Biochemist: The target is bacterial small ribosomal subunit protein uS15.

Target sequence: MSIDTSKIIEEHKRAAGDTGSPEVQVALLTARIEQLTGHFKVHKQDHHSRRGLLQMVNRRRSLLDYLKRKDNERYKALIEKLGLRR

Starting minibinder: SFRQEFKKLLVALMIAIDTLSILILLLEHNWKGEGEEIEKAIIQARKTIKYFMKKIEELEKKYGDDPEIKKLIKEVEKERKSYKKLRKKLKKLQ

Here is the predicted structure of the unmutated complex.
Amino acid sequence: MSIDTSKIIEEHKRAAGDTGSPEVQVALLTARIEQLTGHFKVHKQDHHSRRGLLQMVNRRRSLLDYLKRKDNERYKALIEKLGLRR
Amino acid sequence: SFRQEFKKLLVALMIAIDTLSILILLLEHNWKGEGEEIEKAIIQARKTIKYFMKKIEELEKKYGDDPEIKKLIKEVEKERKSYKKLRKKLKKLQ
Repeated sequence: MSIDTSKIIEEHKRAAGDTGSPEVQVALLTARIEQLTGHFKVHKQDHHSRRGLLQMVNRRRSLLDYLKRKDNERYKALIEKLGLRR
Repeated sequence: SFRQEFKKLLVALMIAIDTLSILILLLEHNWKGEGEEIEKAIIQARKTIKYFMKKIEELEKKYGDDPEIKKLIKEVEKERKSYKKLRKKLKKLQ
């Protein structure tokens, strides 16, 4: 199942042209983490996917922590939006 | 509102437990000494989980008779079971 980057950016952008805000980055990381976790469960010997997954998980946590500190209301909105996907 | 706060805490807990699940999977299939970096990330994930579980418990004690909170507590119970299973698996790996 492929990731639709354009759809994710559109859903989470704060303004036209926004491709790099914490909200967009977290949303893109969440989709990529889900895809790579599924890949790794099948290809457990793929050491590059394991390293990549660890890096993405750590980056997502850092961005969420940053957003919570900088703008708690934006953090809460993002958490709620991510929860709707589940 | 306290209901919205409860829901947001539950979603945050779900994300933290999912993160721990992924980290345990990575630890189980550790390669080339990556275990130390993974273990450090696990420590942080467990701290985050404990924080959100404590905040949820505070709201459960205060608002546990609310019908909407009762429904959400059922979801919290599912997450607690998932966390318990992850803790058992982690003990076997360490």

Structural biologist: The structures and effects on binding are a model's predictions, presumably reasonable but not measured.

Biochemist: What does His29Gln do, at the end of the binder's first helix?

Structural biologist: It scores below the starting design, our baseline. His29 rests against target Phe40 and Lys44 and makes a backbone hydrogen bond with Arg50. The mutant cannot be placed reliably, but glutamine may be a poor substitute for that flat ring.

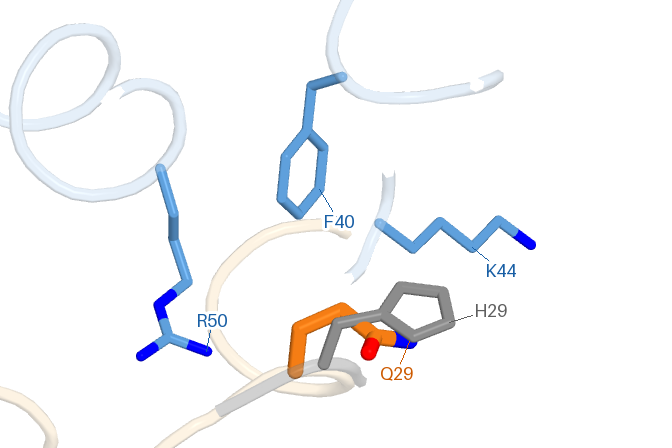
His29Gln with target Phe40, Lys44 and Arg50; old side chains are gray, new ones orange and target residues blue. Each close-up shows one of several predicted models, with close polar atoms joined by dashes; some don't hold up in repeat predictions, and the text doesn't count them.

Biochemist: And Thr19Lys, midway along that helix?

Structural biologist: This scores below the baseline too. Thr19 touches target Val57 and hydrogen-bonds to Arg60. Lysine's placement is uncertain, though its positive charge would probably be unwelcome beside the arginine.

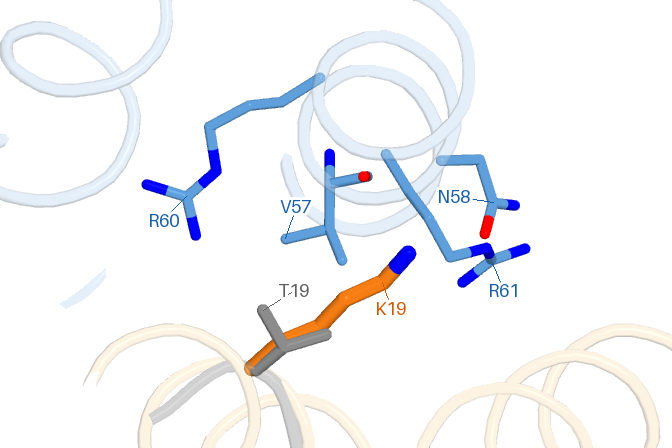
Thr19Lys overlaid on the baseline pose, with target Val57, Asn58, Arg60 and Arg61.

Biochemist: What about Gln44Trp, in the second helix?

Structural biologist: It comes in below the baseline. Gln44 lies against target Arg61. The new arrangement is unclear; a bulky ring may fit there less easily than a flexible, polar side chain.

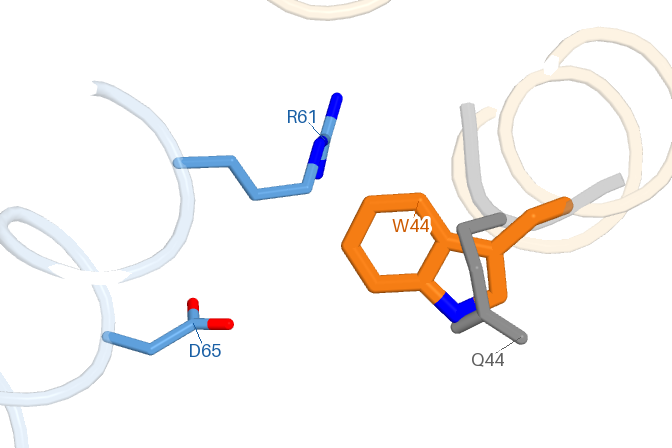
Gln44Trp with target Arg61 and Asp65.

Biochemist: How does Glu37Met fare, earlier in the second helix?

Structural biologist: Below the baseline. Glu37 forms a salt bridge with target Arg51 and touches Leu54. Methionine cannot supply that charge pairing, a plausible cost, although its own contacts are uncertain.

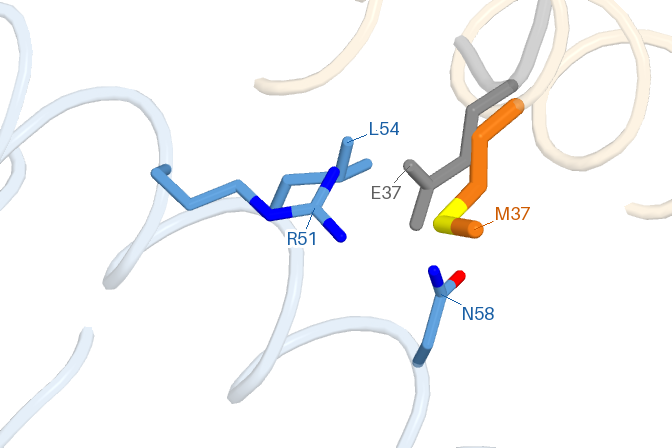
Glu37Met overlaid on the baseline pose, with target Arg51, Leu54 and Asn58.

Biochemist: And Ile22Lys + Ala41Leu, one replacement in each helix?

Structural biologist: The pair scores below the baseline, without a dependable binding geometry. Ile22 sits on target Leu53 and Val57, while Ala41 only grazes Asn58 and Arg61. Charge on a hydrophobic patch could be responsible, but so could the larger leucine.

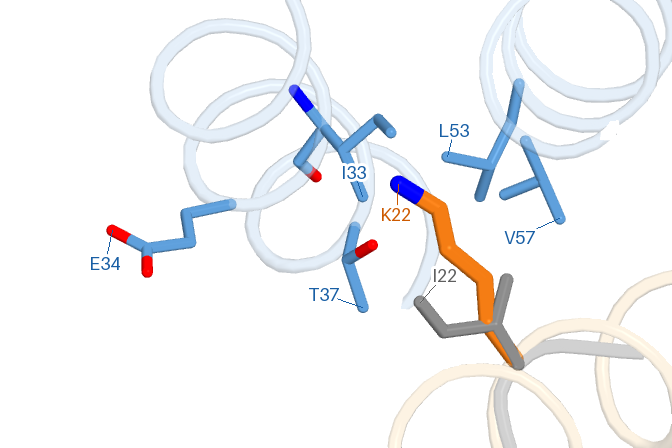
Ile22Lys overlaid on the baseline pose, with target Ile33, Glu34, Thr37, Leu53 and Val57.

Biochemist: What happens with Leu26Trp, in the first helix?

Structural biologist: The mutant falls below the baseline. Leu26 nestles among target Phe40, Arg50, Leu53 and Leu54. Tryptophan may be too large for that space, though the model leaves its position unsettled.

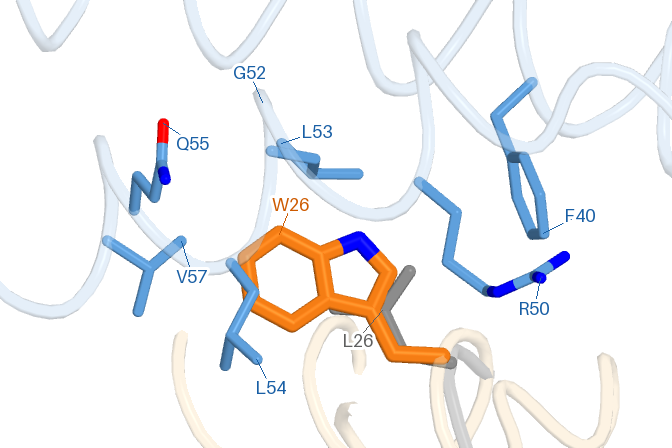
Leu26Trp overlaid on the baseline pose, with surrounding target residues including Phe40, Arg50, Leu53 and Leu54.

Biochemist: And next door, Leu25His?

Structural biologist: It also scores below the baseline. Leu25 leans on target Phe40 and Lys41. There are no trustworthy new contacts to compare, but the more polar histidine may cover the phenylalanine less well.

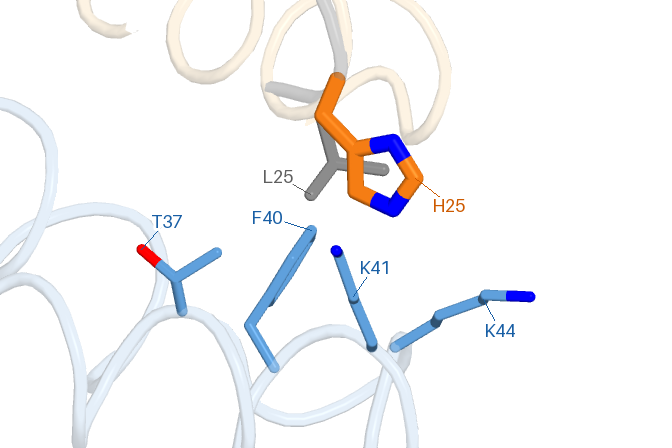
Leu25His overlaid on the baseline pose, with target Thr37, Phe40, Lys41 and Lys44.

Biochemist: What does Thr48Asp do, in the second helix?

Structural biologist: It scores above the starting design and becomes the baseline. Threonine has no consistent partner, whereas aspartate forms a salt bridge with target Arg61. That added charge pairing probably accounts for the gain.

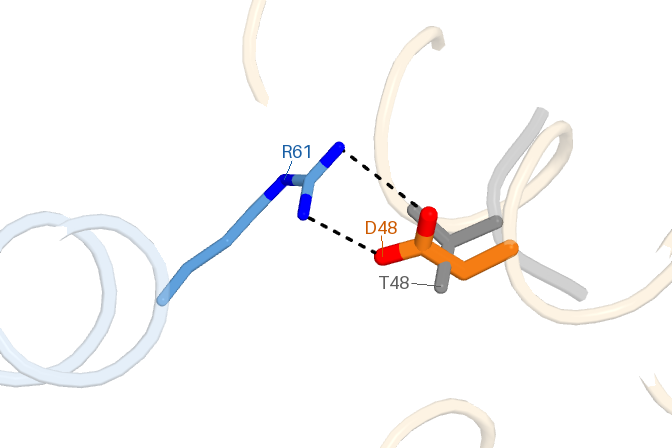
Thr48Asp with target Arg61.

Biochemist: And Glu34Ile, in the loop between the helices?

Structural biologist: That lands below the new baseline. Glu34 makes salt bridges with target Arg50 and Arg51; isoleucine touches both but cannot offset their charge. Binder Glu37 also loses its contact with target Leu54 and its hydrogen bond to Asn58. Packing alone seems a poor exchange here.

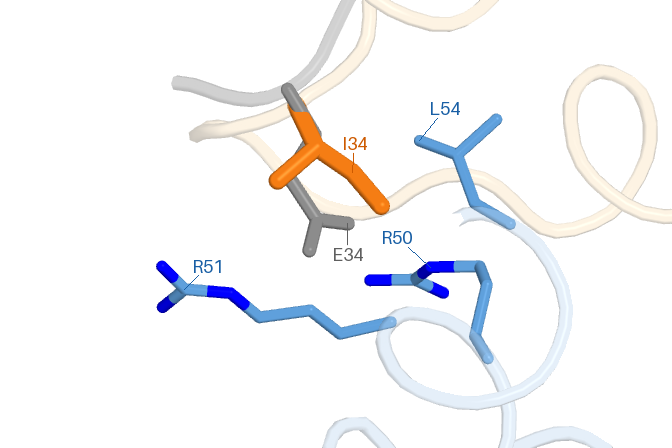
Glu34Ile with target Arg50, Arg51 and Leu54.

Biochemist: How about Lys8Asn + Ala12Trp, early in the first helix?

Structural biologist: Together they score far below the baseline, and the complex becomes uncertain. Lys8 lies against target Glu80, and Ala12 just brushes Tyr75 and Ile79. Tryptophan might crowd the target helix, or asparagine might lack the reach; the effects cannot be separated.

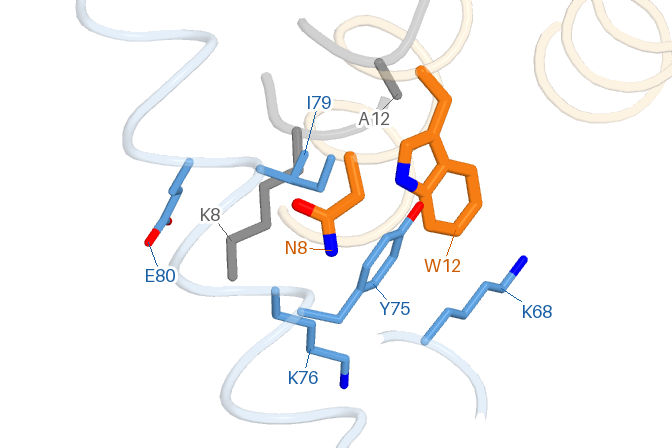
Lys8Asn + Ala12Trp with target Lys68, Tyr75, Lys76, Ile79 and Glu80.

Biochemist: Back at position 22, what about Ile22Asp alone?

Structural biologist: It scores far below the baseline. Isoleucine covers target Leu53 and Val57, while the aspartate mutant has no reliable placement. Burying a charge is costly, so this position probably needs a hydrophobic side chain, which also fits the earlier lysine mutant.

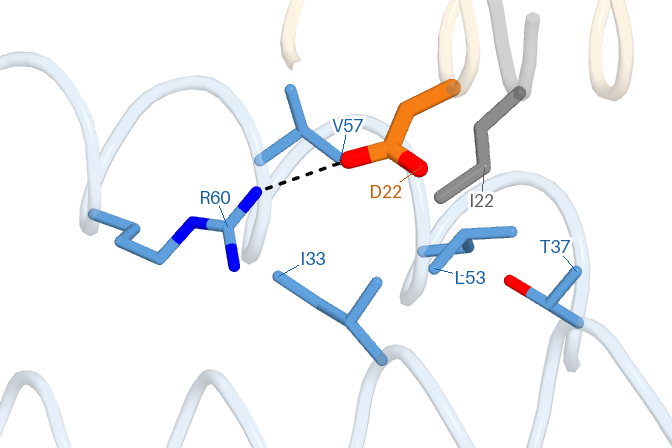
Ile22Asp with target Ile33, Thr37, Leu53, Val57 and Arg60.

Biochemist: And Asn30Ala, at the start of the loop?

Structural biologist: This one scores far above the baseline and is carried forward with Asp48. Both side chains only skim target Arg50, and binder Glu37 loses its hydrogen bond to target Asn58. The contacts do not explain the gain.

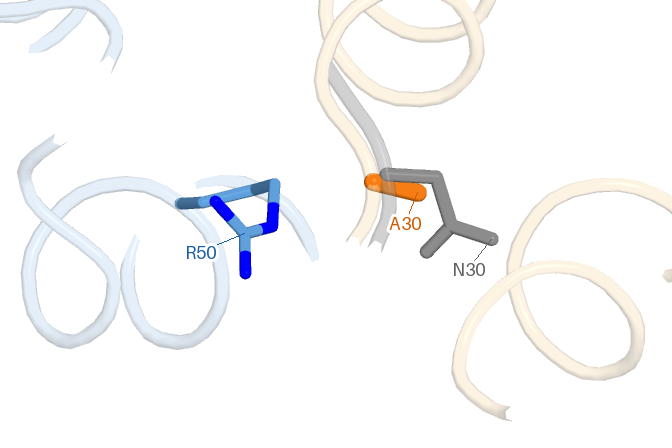
Asn30Ala with target Arg50.

Biochemist: What does Leu23Ile do, in the first helix?

Structural biologist: It drops far below the baseline. Either residue makes only glancing contact with target Leu54 and Val57. Binder Asp18 gains a salt bridge to target Arg60, while binder Ile38 comes off target Leu54. Isoleucine branches closer to the backbone and might shift the helices, but that is a tentative explanation for so large a loss.

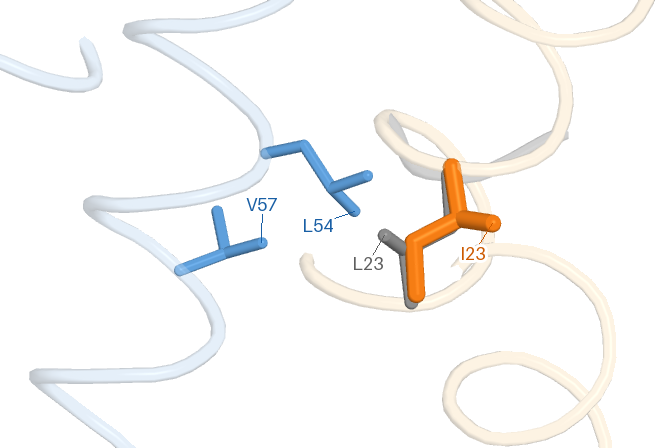
Leu23Ile with target Leu54 and Val57.

Biochemist: And Val11Ile + Trp31Pro, in the first helix and the loop?

Structural biologist: The pair scores above the baseline, so both stay. Position 11 still meets target Ile79 and Gly83, and position 31 still meets His47. Binder Ala30 now settles against target Arg50, and binder Glu34 gains a salt bridge to Arg51, although binder Lys8 and Ile22 lose touch with Ile79 and Val57, respectively. Fuller packing by isoleucine or a stiffer loop from proline could each contribute.

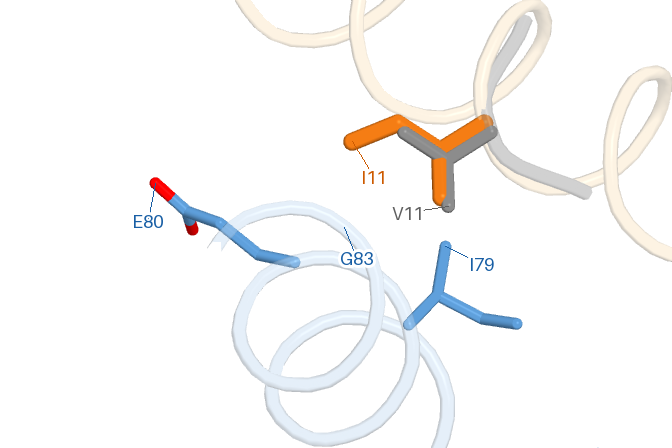
Val11Ile with target Ile79, Glu80 and Gly83.

Biochemist: How does Lys8Val compare?

Structural biologist: It scores above the baseline and is kept. Lysine contacts target Lys76 and Glu80; valine retains both and adds Ile79, while binder Gln4 gains a hydrogen bond to Glu80. Valine plausibly extends the hydrophobic contact beside binder Ile11.

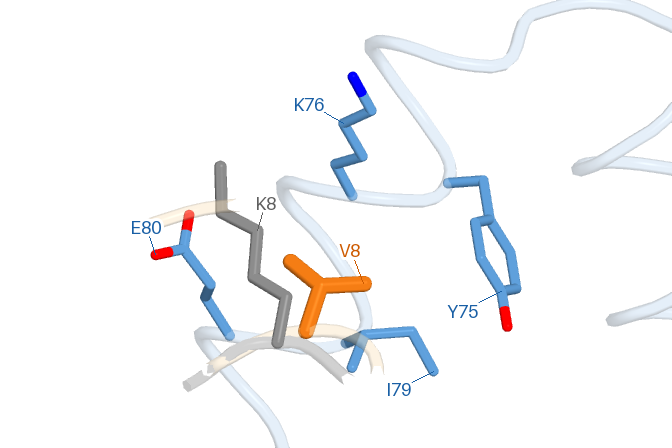
Lys8Val with target Tyr75, Lys76, Ile79 and Glu80.

Biochemist: What about Ile11Lys + Thr19Asp?

Structural biologist: They score about level with the baseline, which stands. Lys11 keeps target Ile79, trades Gly83 for Leu84, and hydrogen-bonds to the backbone of Ile79, Glu80 and Leu82. Asp19 turns the hydrogen bond with target Arg60 into a salt bridge and touches Val57. Binder Met14, Asp18 and Ile22 gain contacts too, but binder Ile15 leaves target Leu82, and Gln44 and Asp48 lose their polar links to target Arg61. Gains and losses may cancel.

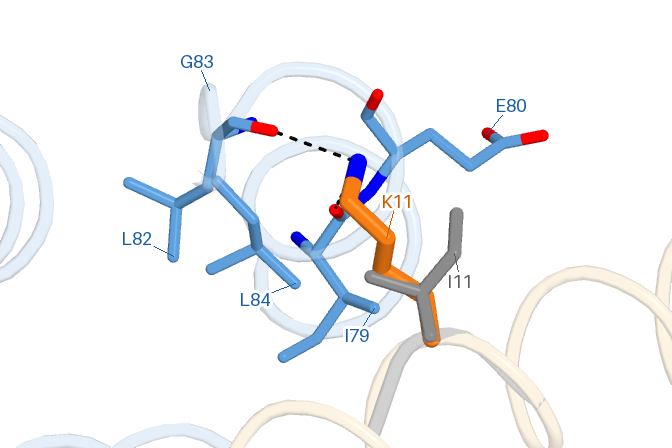
Ile11Lys with target Ile79, Glu80, Leu82, Gly83 and Leu84.

Biochemist: And Leu25Phe?

Structural biologist: There is little change from the baseline, so leucine stays. Phenylalanine keeps target Phe40 and Lys41 and reaches Lys44. Taken with the histidine mutant, this suggests that hydrophobic character matters more here than extra size.

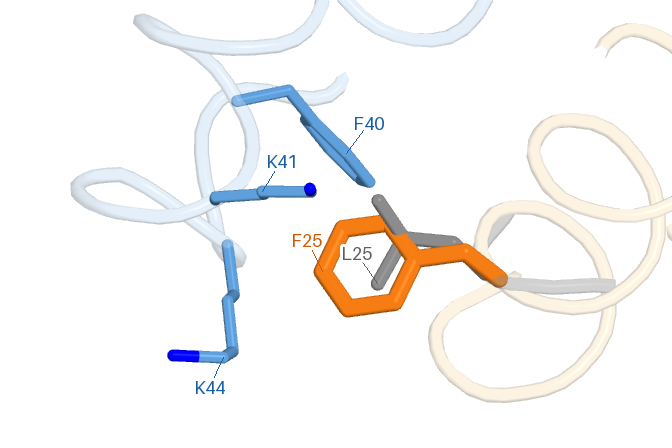
Leu25Phe with target Phe40, Lys41 and Lys44.

Biochemist: What comes of Asp18Glu + Asp48Ala, one in each helix?

Structural biologist: The mutant roughly ties with the baseline and is not kept. Asp18 scarcely reaches target Arg86, whereas the longer glutamate forms a salt bridge. Alanine gives up the bridge to target Arg61, and binder Gln44 loses its hydrogen bond there. One charge pair may compensate for the other.

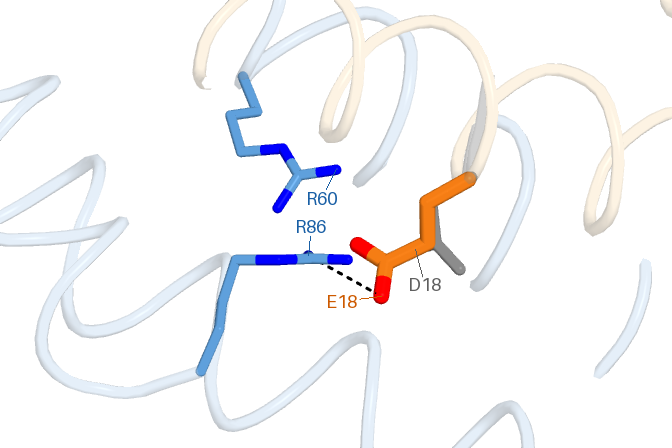
Asp18Glu with target Arg60 and Arg86.

Biochemist: And Gln44Asp + Tyr51Glu, both in the second helix?

Structural biologist: They score about the same as the baseline, so neither is adopted. Asp44 stays against target Arg61, with a salt bridge in place of a hydrogen bond. Glu51 pairs with target Lys68, which tyrosine hardly contacts. However, binder Lys55 now lies near that lysine, and repulsion may offset the new attractions.

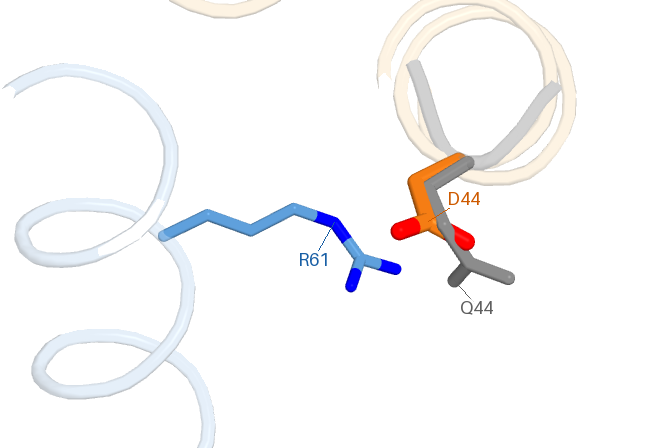
Gln44Asp with target Arg61.

Biochemist: Which design comes out best overall?

Structural biologist: The one carrying Lys8Val + Val11Ile + Asn30Ala + Trp31Pro + Thr48Asp. It scores far above the start, and its interface is predicted with confidence.

Its sequence: SFRQEFKVLLIALMIAIDTLSILILLLEHAPKGEGEEIEKAIIQARKDIKYFMKKIEELEKKYGDDPEIKKLIKEVEKERKSYKKLRKKLKKLQ

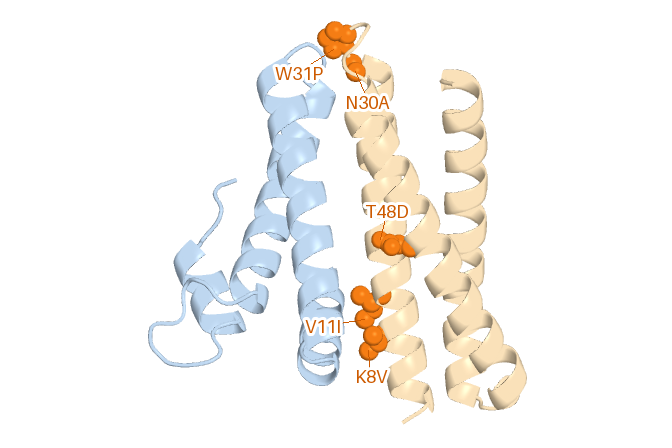
The final complex, with the target pale blue, the binder pale orange and side chains that differ from the start as orange spheres.

Biochemist: So what does this target want from a binder?

Structural biologist: The predictions favor a largely hydrophobic face on the first helix. Binder Val8, Ile11 and Ile15 cover the target around Ile79, Leu82 and Gly83. Binder Ile22, Leu23, Leu25, Leu26 and His29, helped by Ile38 from the second helix, cover the patch formed by target Phe40, Leu53, Leu54 and Val57. Position 25 accepts phenylalanine as well. In the loop, alanine is favored at 30, while Pro31 is supported only together with Ile11.

Around that face, the predictions favor acidic or polar partners for the target's arginines: Glu34 for Arg50 and Arg51, Thr19 for Arg60, and Gln44 and Asp48 for Arg61. Further salt bridges bring no clear gain in the combinations tried.

They disfavor charge at binder position 22, lysine at 19, isoleucine at 23, histidine at 25, glutamine at 29, tryptophan at 26 or 44, the Asn8 and Trp12 combination, and hydrophobic replacements for the glutamates at 34 and 37.